# A nanobody against a DUF6922 domain

A glutamate projects from a helix of the target, a DUF6922 domain-containing protein from Bacteroidota, and the starting nanobody's CDR2 loop gathers around it. The structures here are models, so every effect on binding is a prediction rather than a measurement.

Target: MEKNKIWFIHRILEYGLLRDWVFILKKYGIDEIAQIAINLKDLDKKTISLISVLSGVPKENFLCYNTEASNQKHWNLKKVNE

Starting nanobody: QVQLQESGGGLEQAGDSLRLSCAASGLTFSTYSFGWFRQAPGKEREFVAYISRSGVFTYYTNSVKGRFTISRDNAKNTVYLQMNSLKPEDTAVYYCARGIRYGPIDTEEGYDYWGQGTQVTVSS

Backbone model:
């Protein structure tokens, strides 16, 4: 329940059917789903892209999108100063 | 002007309970997420708990899971931290902070306004 809701969302985003996605999007809204998703340590790139399109959140804001150490040019420094 | 004011800190013994409050003003409370952080003497400020703007999603640092509960009351523009089974290592100044939209939830960079803090001291 309270301690497992983020885990539940994570499982749906990783393994859920289309109807599961519709359910959580209708129940919680894209804004809160996106807020959870950007903080997850492991999401596949297709899922990140889909949520980015639906929410408008840039892919660069997703934690697991930026896990490659070799691509650490500027960790959104301009966005942080805004 | 956004203001966050923590209250409820004090001196407790190990095993006791304490509830912190964070009164928020100068903002549309229901549209923001909030977090609690704490800073022990000589240490960096660390994440404790997060609550989403709807209150549906919460997240805790591992050392407080099962003992601390974050909650919010949108009618009173207030965030709470219920701290049960207190331990000496919970001794710290506790800060309430307002979350940045789509920011990280467990680091300071995800928060743009901070309260002045309330001292919690737990003796053994």

Numbering runs sequentially along each chain, without an antibody scheme. The glutamate is target Glu32, and the nanobody's CDR3 lies nearby, along target Gln35. Mutations are always in the nanobody, and the residues they contact belong to the target. Each mutant is built on, and compared with, the working design, the best so far.

## The acidic pair, Asp31 and Glu32

Q: Arg53 forms a salt bridge with target Asp31 and a backbone hydrogen bond with Glu32. Tyr102 hydrogen-bonds to Asp31 and Gln35 and rests against Ala34 and Val57. What does R53Q/Y102F do?

A: The modelled interaction gets much weaker, and the mutant cannot be placed reliably. Losing both a charge and a hydroxyl probably leaves Asp31 short of partners.

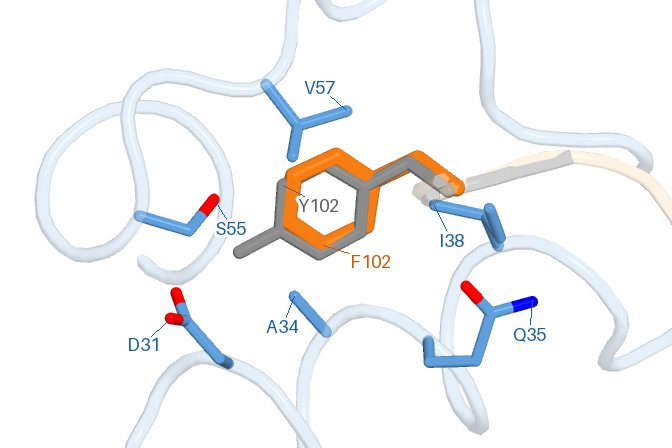
Y102F near target Asp31, Ala34 and Gln35, with the old side chain gray, the new one orange and target residues blue. These views use one predicted model apiece and draw its polar contacts as dashes; the description keeps to bonds found in a majority of the models.

Q: Ser52 and Ser54 hydrogen-bond to target Glu32, while Val56 touches Lys5 and Tyr28. How does S52K/S54H/V56A fare?

A: It is a far poorer predicted binder, with no dependable pose. Lysine complements glutamate in charge, but longer side chains may not fit where the serines sit.

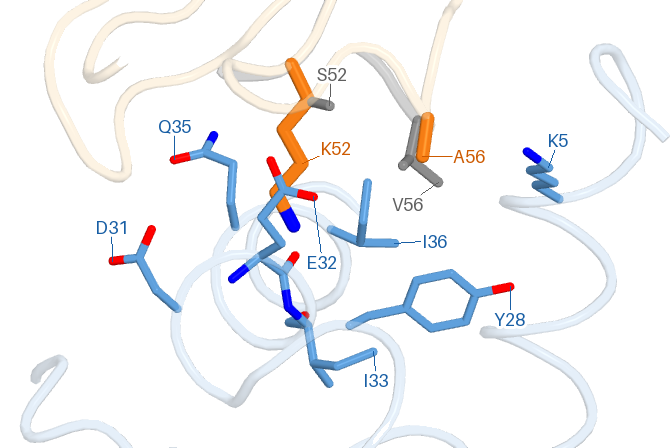
S52K and V56A, overlaid on the earlier pose, near target Lys5, Tyr28 and Glu32.

Q: Besides Ser54's bonds to Glu32, Phe57 nestles among target Lys5, Ile9, Tyr28, Glu32 and Ile36, and Gly103's backbone bonds to Gln35. What about S54P/F57Y/G103L?

A: This is computed to be strongly unfavorable, and the pose is uncertain. Proline has neither serine's hydroxyl nor its backbone NH, a plausible cost, though the other mutations may contribute.

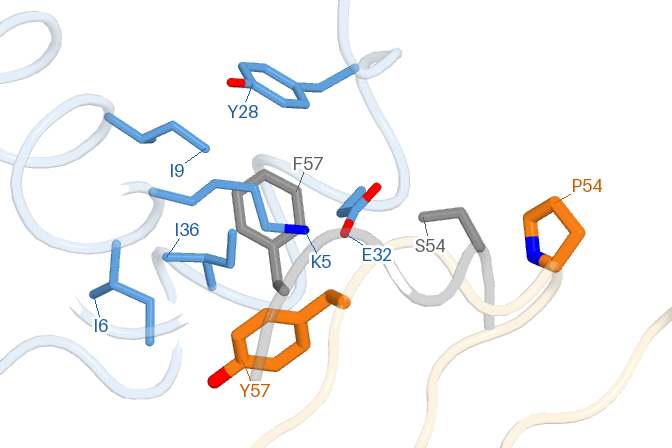
F57Y and S54P beside target Ile9, Tyr28, Glu32 and Ile36.

## From Glu32 to Asn39

Q: Ser52 bonds to target Glu32, and Pro104 only grazes Asn39. What follows from S52G/P104I?

A: The modelled interaction gets weaker, with no trustworthy placement. Glycine cannot supply the serine's hydroxyl, which may matter; isoleucine's effect cannot be separated out.

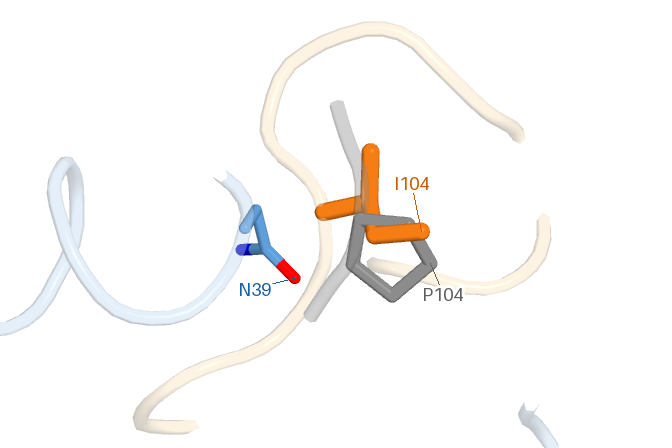
P104I beside target Asn39.

Q: Thr58 brushes target Glu2 and Ile6, and Ile105 lies against Asn39, bonding to it through the backbone. With Ser52 also changed, how does S52A/T58S/I105E compare?

A: It is a much poorer predicted binder and finds no convincing pose. Glu32 again loses a hydroxyl partner, and a charge replaces a hydrophobic contact at Asn39. Either could be responsible.

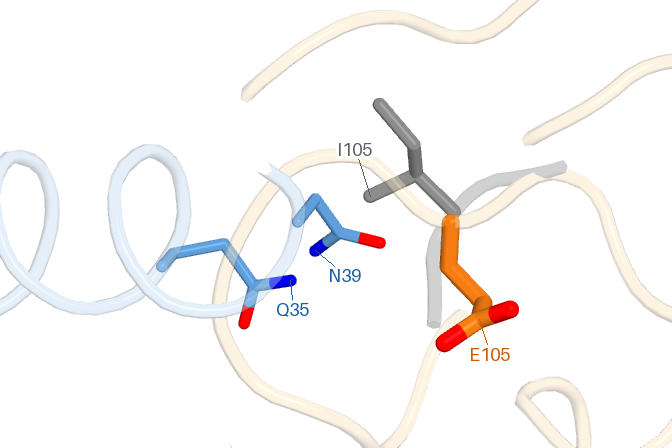
I105E, overlaid on the earlier pose, near target Gln35 and Asn39.

## The Lys5 patch and the central helix

Q: Tyr59 leans on target Ile6, and Gly103 makes its backbone bond to Gln35. What is the effect of Y59F/G103P?

A: The pair is computed to be very unfavorable, leaving the pose unresolved. Phenylalanine keeps the ring, so suspicion falls on proline, which restricts the backbone and cannot donate a hydrogen bond.

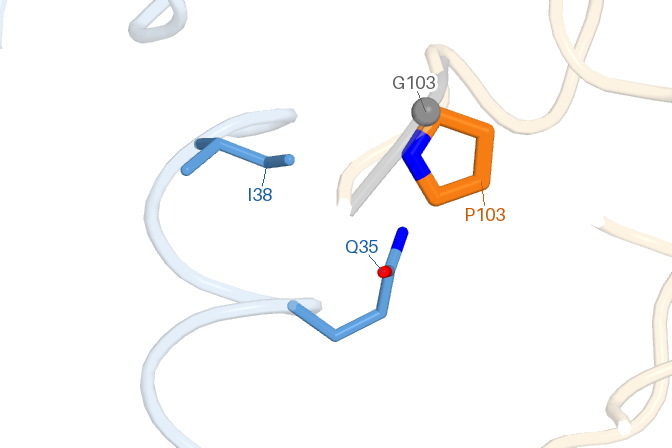
G103P, overlaid on the earlier pose, near target Gln35 and Ile38.

Q: Val56 touches target Lys5 and Tyr28, and Gly103 meets Gln35 through its backbone. What happens with V56E/G103H?

A: The mutant is a poorer predicted binder. Yet Glu56 makes a salt bridge and a backbone bond with Lys5 and still touches Tyr28, His103 keeps the Gln35 bond, and nanobody Tyr102 gains a backbone bond to target Asn61. These contacts do not explain the loss.

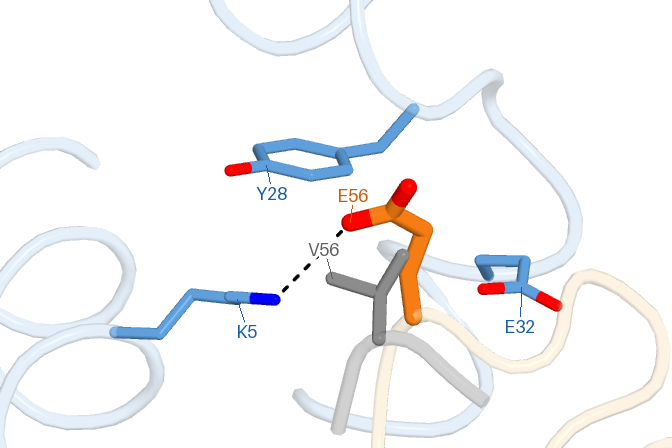
V56E among target Lys5, Tyr28 and Glu32.

Q: Phe57 covers the patch around target Ile9, Tyr28 and Ile36, and Arg101 forms a salt bridge with Asp31. How does F57I/R101S do?

A: The modelled interaction gets far weaker, and placement is unreliable. Isoleucine may cover the patch less well than a flat ring; the cost of changing Arg101 is not isolated.

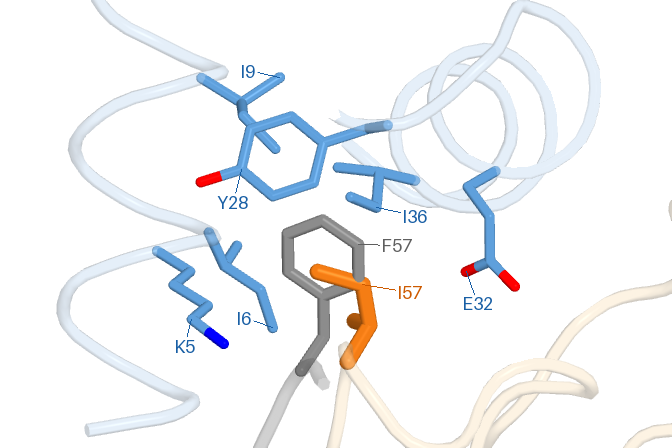
F57I facing target Ile6, Ile9, Tyr28 and Ile36.

Q: Ser52 bonds to target Glu32, while Tyr102 spans Asp31, Ala34, Gln35 and Val57. What comes of S52G/Y102K?

A: It is computed to be highly unfavorable, without a settled pose. The drop exceeds that of S52G/P104I, hinting that flexible lysine substitutes poorly for the tyrosine ring.

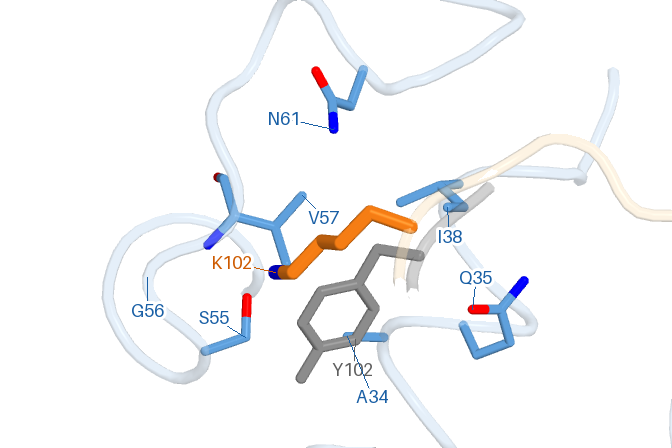
Y102K, overlaid on the earlier pose, near target Ala34, Gln35 and Val57.

Q: Val56 sits against target Lys5 and Tyr28, and Ile105 against Asn39. What does V56I/I105K bring?

A: A much poorer predicted binder results, with its position in doubt, so the starting nanobody remains the working design. Like I105E, I105K puts a charge on a hydrophobic contact, a possible cause, although V56I is not cleared.

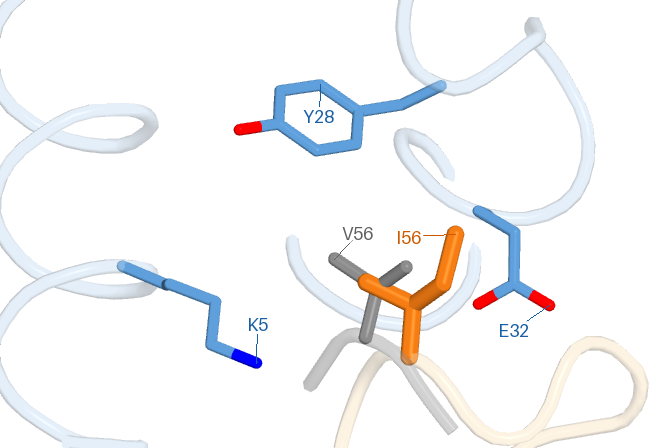
V56I beside target Lys5, Tyr28 and Glu32.

## Along Gln35 toward Leu63

Q: Tyr50 just reaches target Gln35, and Arg101 pairs with Asp31. How does Y50W/R101P turn out?

A: The modelled interaction gets stronger, and this becomes the working design. Trp50 lies against Gln35 and Ile36, Pro101 skims Gln35, and Tyr102 gains a backbone bond to Asn61. The larger ring probably covers the helix better, and proline may steady CDR3. Together they outweigh the lost salt bridge.

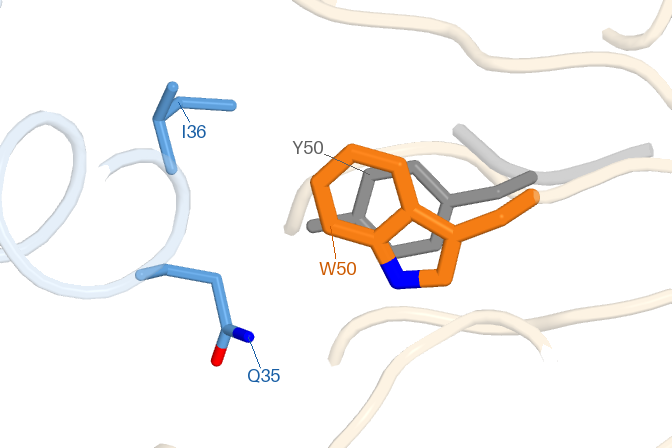
Y50W beside target Gln35 and Ile36.

Q: Arg53 pairs with target Asp31, Gly103's backbone now bonds to Gln35 and Asn39, and Thr107 has no lasting contact. What about R53K/G103Y/T107R?

A: The set is computed to be favorable, and all three are carried forward. Lys53 keeps the salt bridge and engages Glu32 through packing and a backbone bond. Tyr103 retains only the Gln35 bond, and Arg107 grazes Leu63. The positive charge at 53 likely suits the acidic pair, but the contacts do not show which mutation helps.

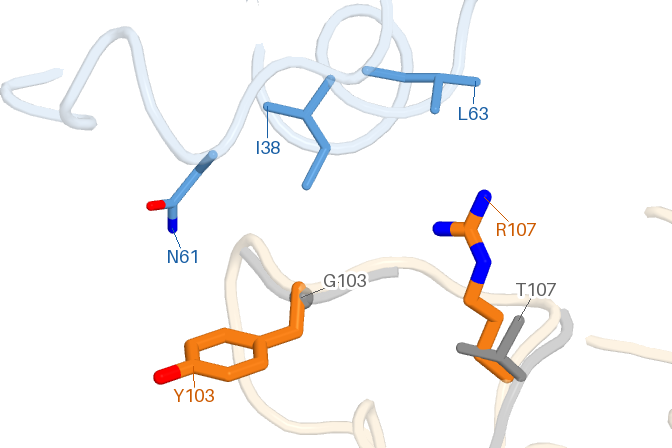
G103Y and T107R near target Ile38, Asn61 and Leu63.

Q: Tyr103 bonds to target Gln35 through its backbone, and Pro104 lightly touches Ile38 and Asn39. How does Y103F/P104L fare?

A: It is a better predicted binder and takes over as the working design. Phe103 keeps the backbone bond, Leu104 settles against Ile38, Asn39 and Leu63, and Tyr102 now contacts Ile38. Added hydrophobic burial is a likely reason, though neither mutation is tried alone. The earlier P104I differs in shape and came with S52G.

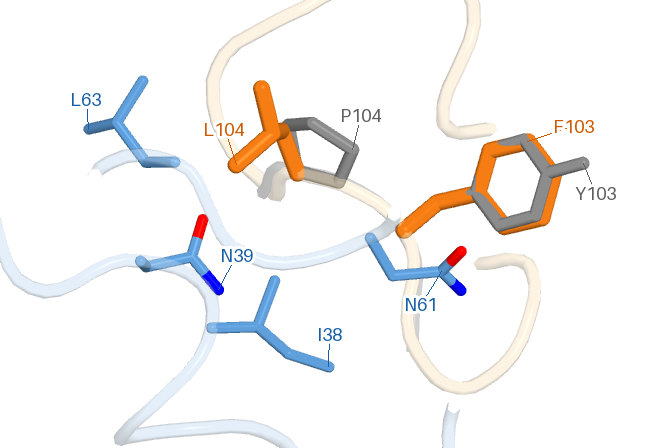
Y103F and P104L near target Ile38, Asn39, Asn61 and Leu63.

## Across CDR2 and CDR3

Q: Ser54 bonds to target Glu32 through side chain and backbone, and Pro101 skims Gln35. What does S54Y/P101G do?

A: The modelled interaction gets much weaker, and no pose is credible. Tyrosine probably cannot put its hydroxyl where serine does, and glycine may loosen CDR3.

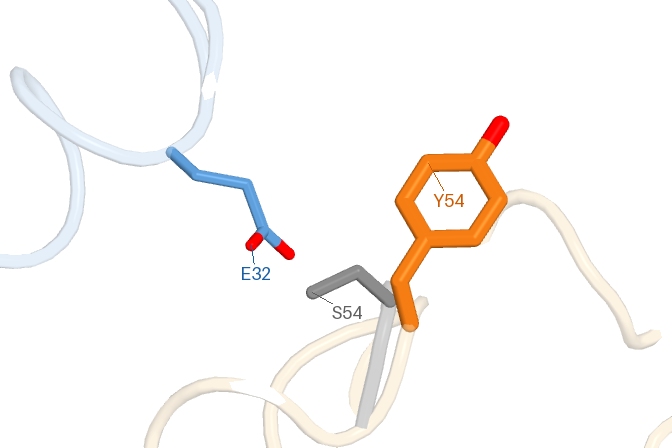
S54Y, overlaid on the earlier pose, beside target Glu32.

Q: Trp50 covers target Gln35 and Ile36, while Arg107 is in slight contact with Leu63. What is the result of W50M/R107W?

A: The change is computed to be strongly unfavorable, with an uncertain pose. Methionine may lack the broad face needed on the helix, or tryptophan may fit badly at 107.

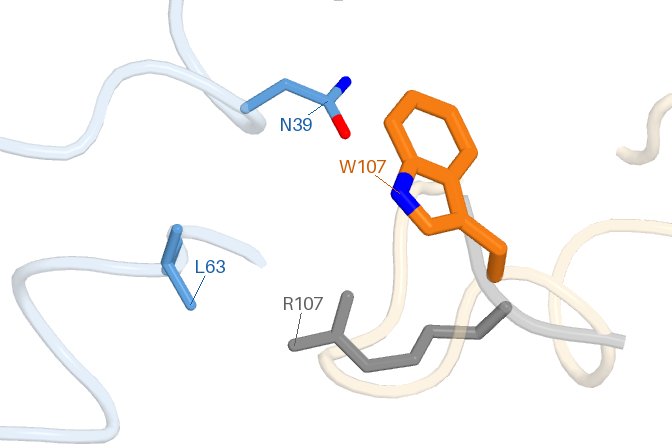
R107W, overlaid on the earlier pose, near target Asn39 and Leu63.

Q: Ser54 holds target Glu32, and Tyr102 now touches Asp31, Ala34, Gln35, Ile38, Val57 and Asn61. How does S54G/Y102N compare?

A: This is a far poorer predicted binder that cannot be positioned with confidence. Removing both the serine hydroxyl and the tyrosine ring probably loosens each loop's grip. The working design stays.

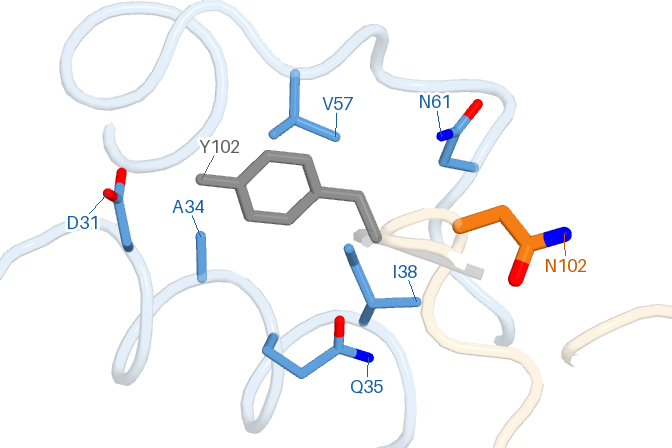
Y102N, overlaid on the earlier pose, near target Asp31, Gln35, Ile38 and Val57.

## What the target wants

The best design overall carries Y50W/R53K/R101P/G103F/P104L/T107R. It is a far better predicted binder than the start, and its interface is modelled with confidence.

Final nanobody: QVQLQESGGGLEQAGDSLRLSCAASGLTFSTYSFGWFRQAPGKEREFVAWISKSGVFTYYTNSVKGRFTISRDNAKNTVYLQMNSLKPEDTAVYYCARGIPYFLIDREEGYDYWGQGTQVTVSS

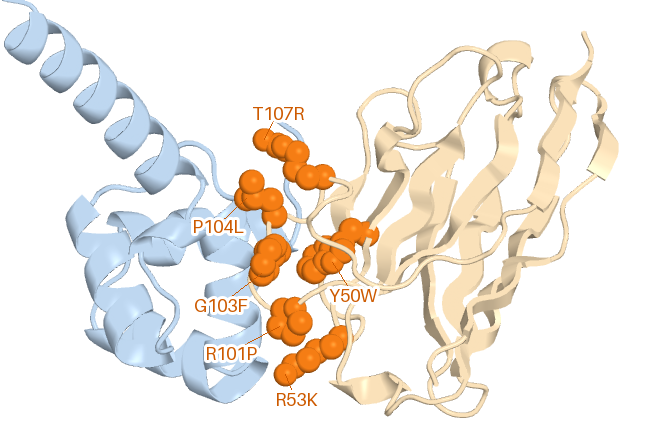
The final complex, with the target pale blue, the nanobody pale orange and side chains that differ from the start as orange spheres.

In CDR2, the predictions favor small hydroxyl side chains at 52 and 54 for target Glu32, and a positive charge at 53 for Asp31. Around them, nanobody Trp50, Val56, Phe57 and Tyr59 cover the surface running from target Gln35 and Ile36 to Lys5, Ile6, Ile9 and Tyr28.

In CDR3, they favor tyrosine at 102, with its hydroxyl for Asp31 and its ring for the nearby nonpolar surface. Leucine at 104 suits target Ile38 and Leu63, and isoleucine at 105 suits Asn39. Position 103 accepts an aromatic ring while its backbone bonds to Gln35, and the salt bridge from 101 is dispensable alongside Trp50.

The predictions argue against replacing either serine, Phe57 or Tyr102, and against proline at 103 or a charge at 105. Every mutant combines mutations, so each of these position-by-position preferences is an inference.